Substitutions in a nanobody against a phytocyanin domain-containing protein

The target was a phytocyanin domain-containing protein from Cupressales.

Target sequence: MVNGRIVVVGGNEKWHFGVNYTDWALKASPFHVRDVLVFKYPRPNGSIFHDVYRLYDYQKFQQCSFRGAKRLAHENSGVDEGFSYALKEKRPHYFACGIHDGIHCSVGMMKFSVQPI

Starting nanobody, numbered sequentially: QVQLQESGGGLVQAGGSLRLSCAASGRTSSIAAYGWFRKAPGKEREFVAAIIVGSDTTYYADSVKGRFAFSRDNAKNTVYLQMNSLKPEDTAVYYCVAVQFTEDDSGRYHLDIYWGQGTQVTVSS

The predicted pose of the binder on its target:
Amino acid sequence: MVNGRIVVVGGNEKWHFGVNYTDWALKASPFHVRDVLVFKYPRPNGSIFHDVYRLYDYQKFQQCSFRGAKRLAHENSGVDEGFSYALKEKRPHYFACGIHDGIHCSVGMMKFSVQPI
Amino acid sequence: QVQLQESGGGLVQAGGSLRLSCAASGRTSSIAAYGWFRKAPGKEREFVAAIIVGSDTTYYADSVKGRFAFSRDNAKNTVYLQMNSLKPEDTAVYYCVAVQFTEDDSGRYHLDIYWGQGTQVTVSS
């Protein structure tokens, strides 16, 4: 198939606290325009849940700051088929979980960047 | 209930080294990760480093990569931040954080976040 591939973020680990997504993204590279990222994560259970943001500012991505950011996927969007995001631009894409005031992003390492070619 | 006690801060000249410690006490089972953050006057609190318990996978802010090393002593419930090649811009209060996951009898998960009181690091030029 010559169209983009469908890639589950984190592979078998899926979208969870404590996974090294930087390492995963390197191993899954290169990414191409038209590739589709799929984020899979469980329904909220107690105080543990996830979401998905795309950040556009590298500094905010590095520091896991979600001030002024718009959520792409809510805590229930990752079940079953998951949340899909099509890569449409060759610019860097910064993805992160914003839960618990960015603690999932910073301490939990739930962030990664990709730049489609 | 987890208590975190930082130590090892102080005054050091640029280029010098310090080692911060963070000792965890109380109900320390099921701590999933430790982190370090820092807060300098006039700046937002910023992420410095994290370590995932079990795998001991570490992650660093770009500003400290190659200079700081985060490690854990499982036997003592203590984590360390070795800070080398210190710069004046590293001056800040450094806070230890612990993230604890627990599952109750009904299968619900609880995530608790514990912060230390901070330790001052001052790097003179």

Every structure and effect described here came from computational prediction, and none was measured.

V99K, in the nanobody's CDR3, was predicted to impair binding severely. The valine had rested against target F17 and V107, and with lysine the complex could not be modelled reliably. A long, charged side chain probably suited this hydrophobic patch poorly.

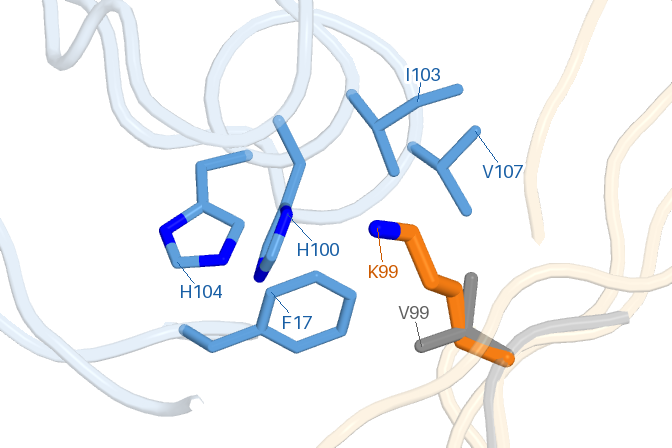
V99K laid onto the earlier pose near target F17 and V107, with the old side chain gray, the new one orange and target residues blue. In every panel, a dashed line is a polar contact in that particular model; only those that persist from model to model count as bonds in the text.

L111Q, also in CDR3, left computed binding about the same. Leucine had lain against target I48 and H100 and formed a backbone hydrogen bond to S47. The variant docked differently, with glutamine hydrogen bonding to target S106 and the backbone of D101 and G102. One arrangement had apparently been traded for a comparable one, and the starting nanobody remained the working design.

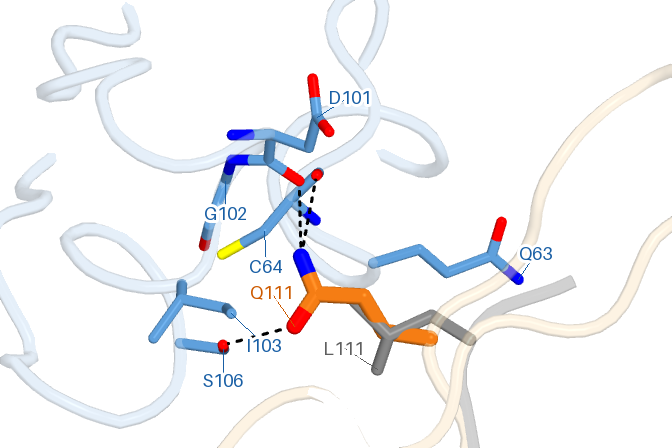
L111Q near target D101, G102 and S106, with the old binder laid onto the new pose.

With L111F, computed binding went down. Phenylalanine kept the backbone bond to target S47 and met F17, H100, I103 and H104, but no longer I48. Elsewhere, nanobody W115 reached target I103, while nanobody T57 lost target N20. The ring may have been too bulky to fit without disturbing the rest of the interface, and leucine stayed.

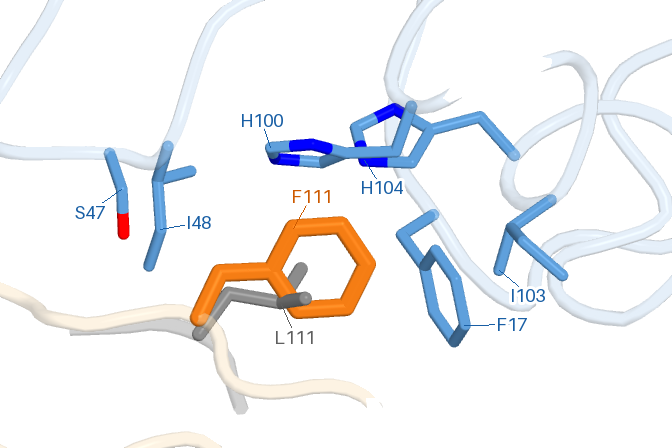
L111F among target F17, S47, I48, H100, I103 and H104.

G107A in CDR3 brought a large predicted loss and was dropped. The glycine backbone had hydrogen bonded to target N45, whereas alanine only grazed target R67 in an altered pose. Glycine permits backbone angles that other residues resist, so even a methyl group may have disfavored the loop shape needed to reach N45.

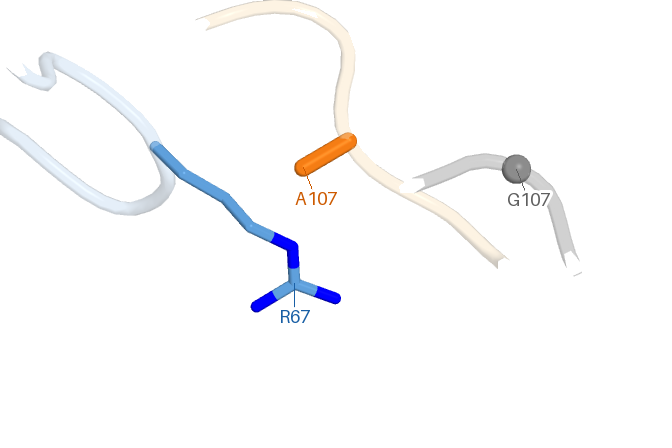
G107A beside target R67, with the old binder laid onto the new pose.

I113R, near the end of CDR3, was expected to reduce affinity sharply. Isoleucine had packed against target H100 and I103, and the arginine variant found no dependable placement. Its length and positive charge were plausibly a poor match for that partly hydrophobic surface, so isoleucine was retained.

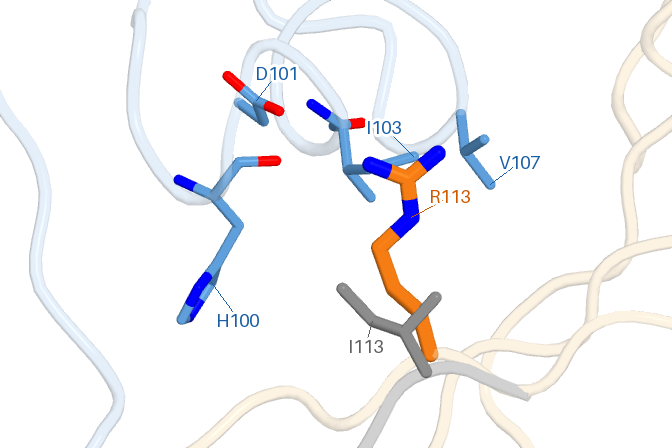
I113R laid onto the earlier pose near target H100 and I103.

F101V in CDR3 was predicted to improve binding. Phenylalanine had contacted target F17 and I48, while valine only brushed I48, and framework residue D62 gained packing against target Y58. Reduced contact at the substituted position did not explain the gain, although removing the ring may have let the nanobody settle more comfortably. This became the working design.

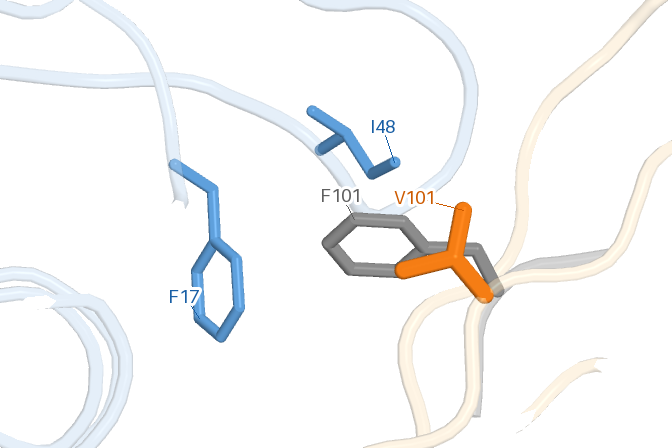
F101V beside target F17 and I48.

Adding R108E in CDR3 made computed binding fall steeply. Arginine had made only glancing contact with target N45 and G46. Glutamate instead lay against target R67, and nanobody T57 lost target N20. The reversed charge may have drawn the loop toward R67 at the expense of the original fit, and the substitution was discarded.

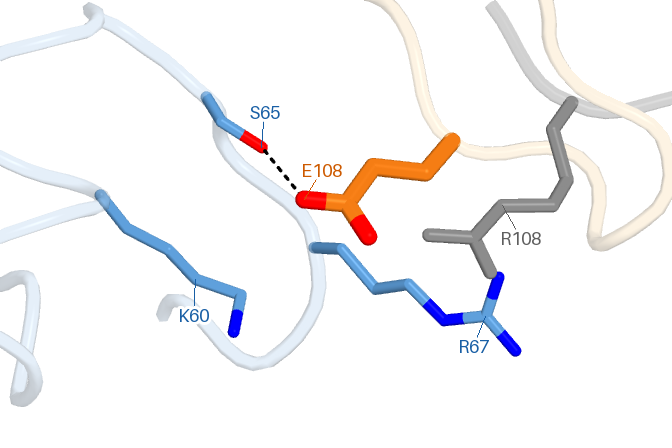
R108E near target K60, S65 and R67, with the old binder laid onto the new pose.

For Y109N, the next position along CDR3, the predicted loss was large. Tyrosine had packed against target N45 and I48, with backbone hydrogen bonds to N45 and S47. Asparagine bonded to target D101 in a different pose. The aromatic ring probably helped hold the nanobody backbone against the target loop, a role the small amide could not fill. Tyrosine stayed.

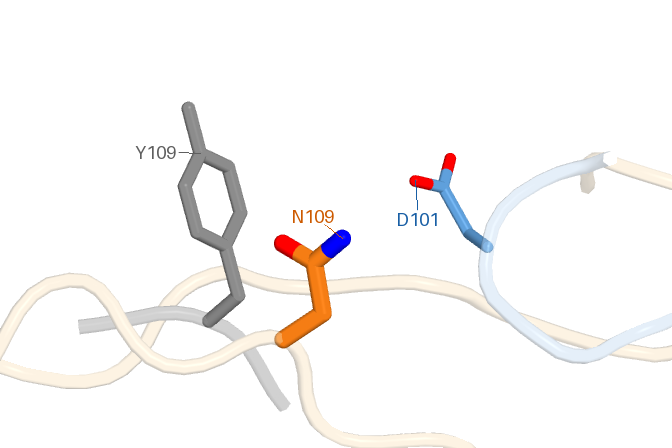
Y109N beside target D101, with the old binder laid onto the new pose.

R108I made little difference to expected affinity and was not adopted. Like arginine, isoleucine only skimmed target N45 and G46, although nanobody L111 lost a contact it had by then acquired with target F17. A positive charge therefore seemed dispensable at position 108.

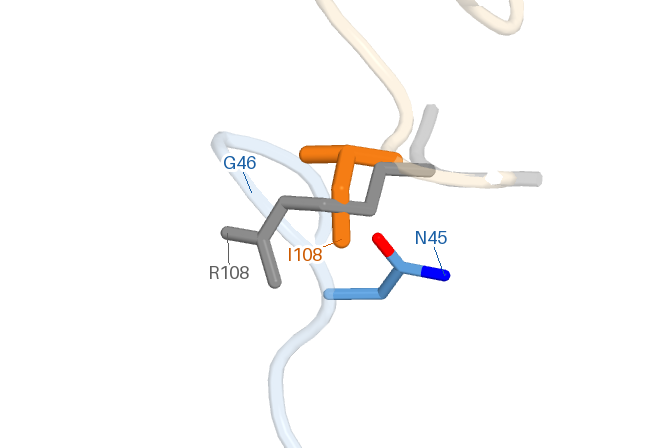
R108I beside target N45 and G46.

R108G was predicted to impair binding greatly. The light contact with target N45 and G46 gave way to a complex with no trustworthy pose, and arginine was kept. Such slight contact could hardly explain the loss. Since isoleucine had been tolerated, glycine may have made the loop too flexible, especially next to nanobody G107.

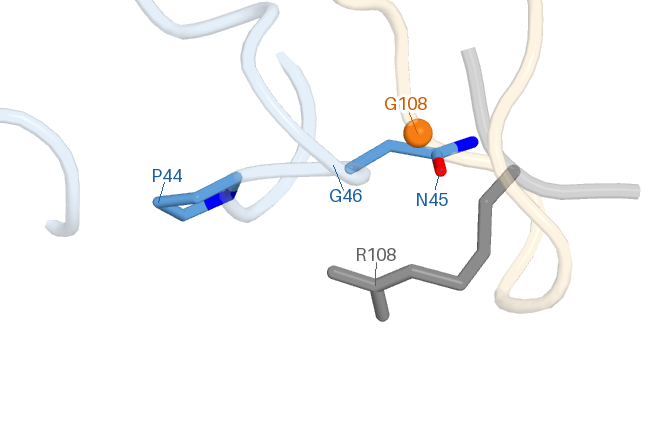
R108G laid onto the earlier pose near target P44, N45 and G46.

L111E was expected to enhance affinity. In the working design, leucine touched target F17, I48, H100 and H104. Glutamate gave up F17 but kept the other packing and the backbone bond to target S47, and it added hydrogen bonds to both histidines. A carboxylate can accept hydrogen bonds from histidine rings, which probably accounted for the gain. Neutral glutamine had not made these bonds, suggesting that charge mattered, though it had been tried before F101V was present. The working design now carried F101V and L111E.

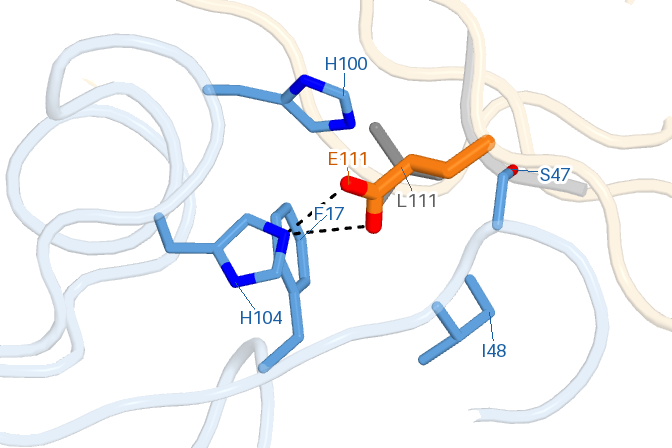
L111E among target F17, S47, I48, H100 and H104.

G35Q, at the end of CDR1, gave a large predicted loss and was set aside. Glycine had sat just within reach of target V107, and the glutamine variant could not be placed with confidence. The absence of a side chain likely left room that the target or neighboring nanobody residues needed.

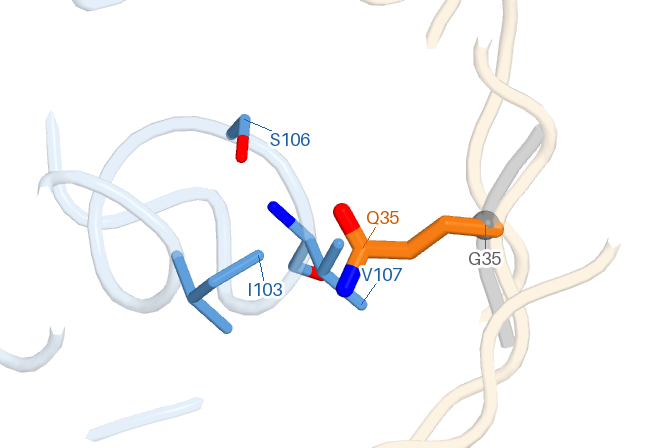
G35Q laid onto the earlier pose near target I103, S106 and V107.

Computed binding went far down with A50F in CDR2. Alanine's methyl group had rested on target V107, and phenylalanine yielded no reliable complex. Both residues are hydrophobic, so size was the likelier problem, and alanine remained.

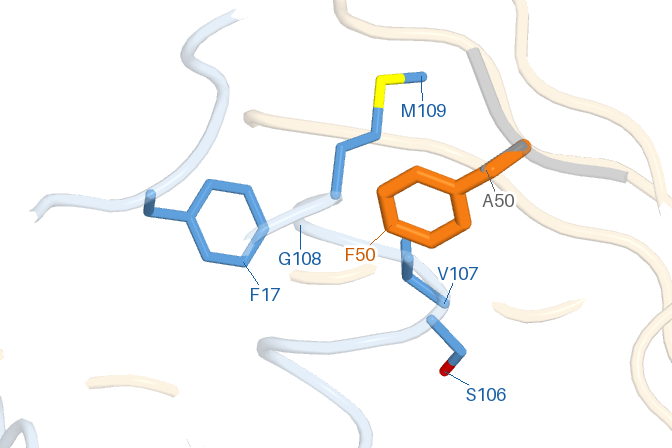
A50F laid onto the earlier pose near target F17, S106, V107 and M109.

V101L left predicted binding essentially unchanged. Leucine, like valine, made only marginal contact with target I48, and nanobody E111 lost its packing against that residue. Either aliphatic side chain seemed acceptable here, consistent with the earlier gain having come from removal of the aromatic ring. The working design kept valine.

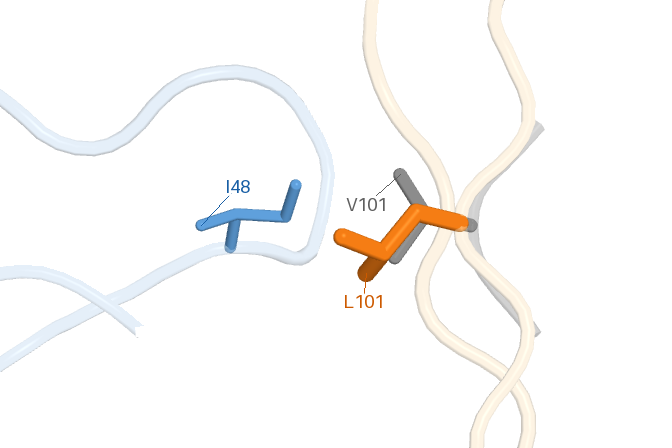
V101L beside target I48.

A33V in CDR1 was expected to reduce affinity substantially and was not carried forward. Alanine had contacted target F17, and valine reached both F17 and V107. In CDR2, however, I52 lost target G18 and M109, and T57 lost target N20. The branched side chain probably acted as a wedge, gaining contact locally while lifting the neighboring loop away.

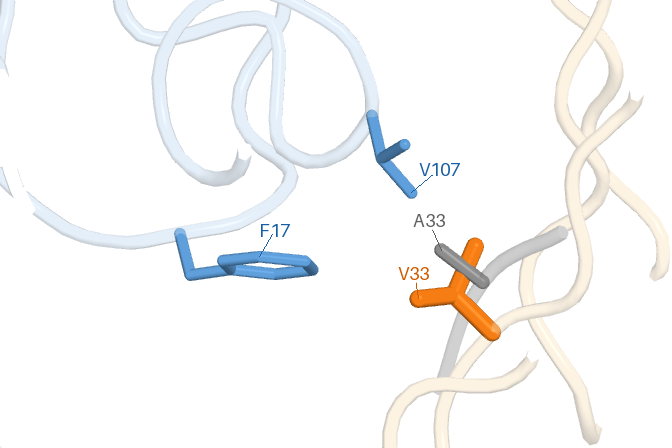
A33V beside target F17 and V107.

The best design overall combined F101V and L111E. It had a confidently modelled interface and was predicted to bind much better than the starting nanobody.

Final sequence: QVQLQESGGGLVQAGGSLRLSCAASGRTSSIAAYGWFRKAPGKEREFVAAIIVGSDTTYYADSVKGRFAFSRDNAKNTVYLQMNSLKPEDTAVYYCVAVQVTEDDSGRYHEDIYWGQGTQVTVSS

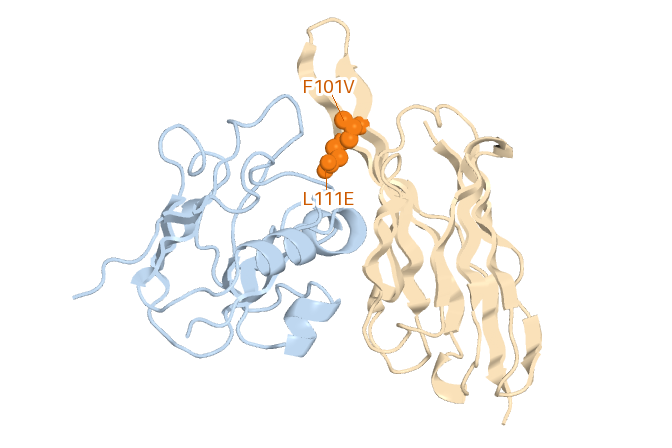
The final complex, with the target pale blue, the nanobody pale orange and the side chains at positions 101 and 111 shown as orange spheres.

Against this target, the predictions favored a close fit around its hydrophobic F17 and V107, with small nanobody residues A33, G35 and A50 and a nonpolar V99. In CDR3, they favored glycine at 107 and tyrosine at 109 along the target loop from N45 to I48, arginine or isoleucine at 108, and valine or leucine at 101. The target's H100 and H104 were best met by glutamate at nanobody position 111, with hydrophobic I113 alongside H100.

Other modelled contacts were never tested by substitution. Nanobody I52, T57 and Y59 covered target M109, while F37, F47 and W115 lay against the helical stretch from target I103 to V107. Nanobody D62 hydrogen bonded to target Y58 and Q62, and nanobody E44 formed a salt bridge with target R67.

The predictions argued against added bulk at nanobody positions 33, 35, 50 and 107, long positive side chains at 99 and 113, phenylalanine at 101 or 111, glutamate or glycine at 108, and a small polar residue in place of Y109. They favored matching the target's local chemistry while preserving the overall fit, more than simply adding contact.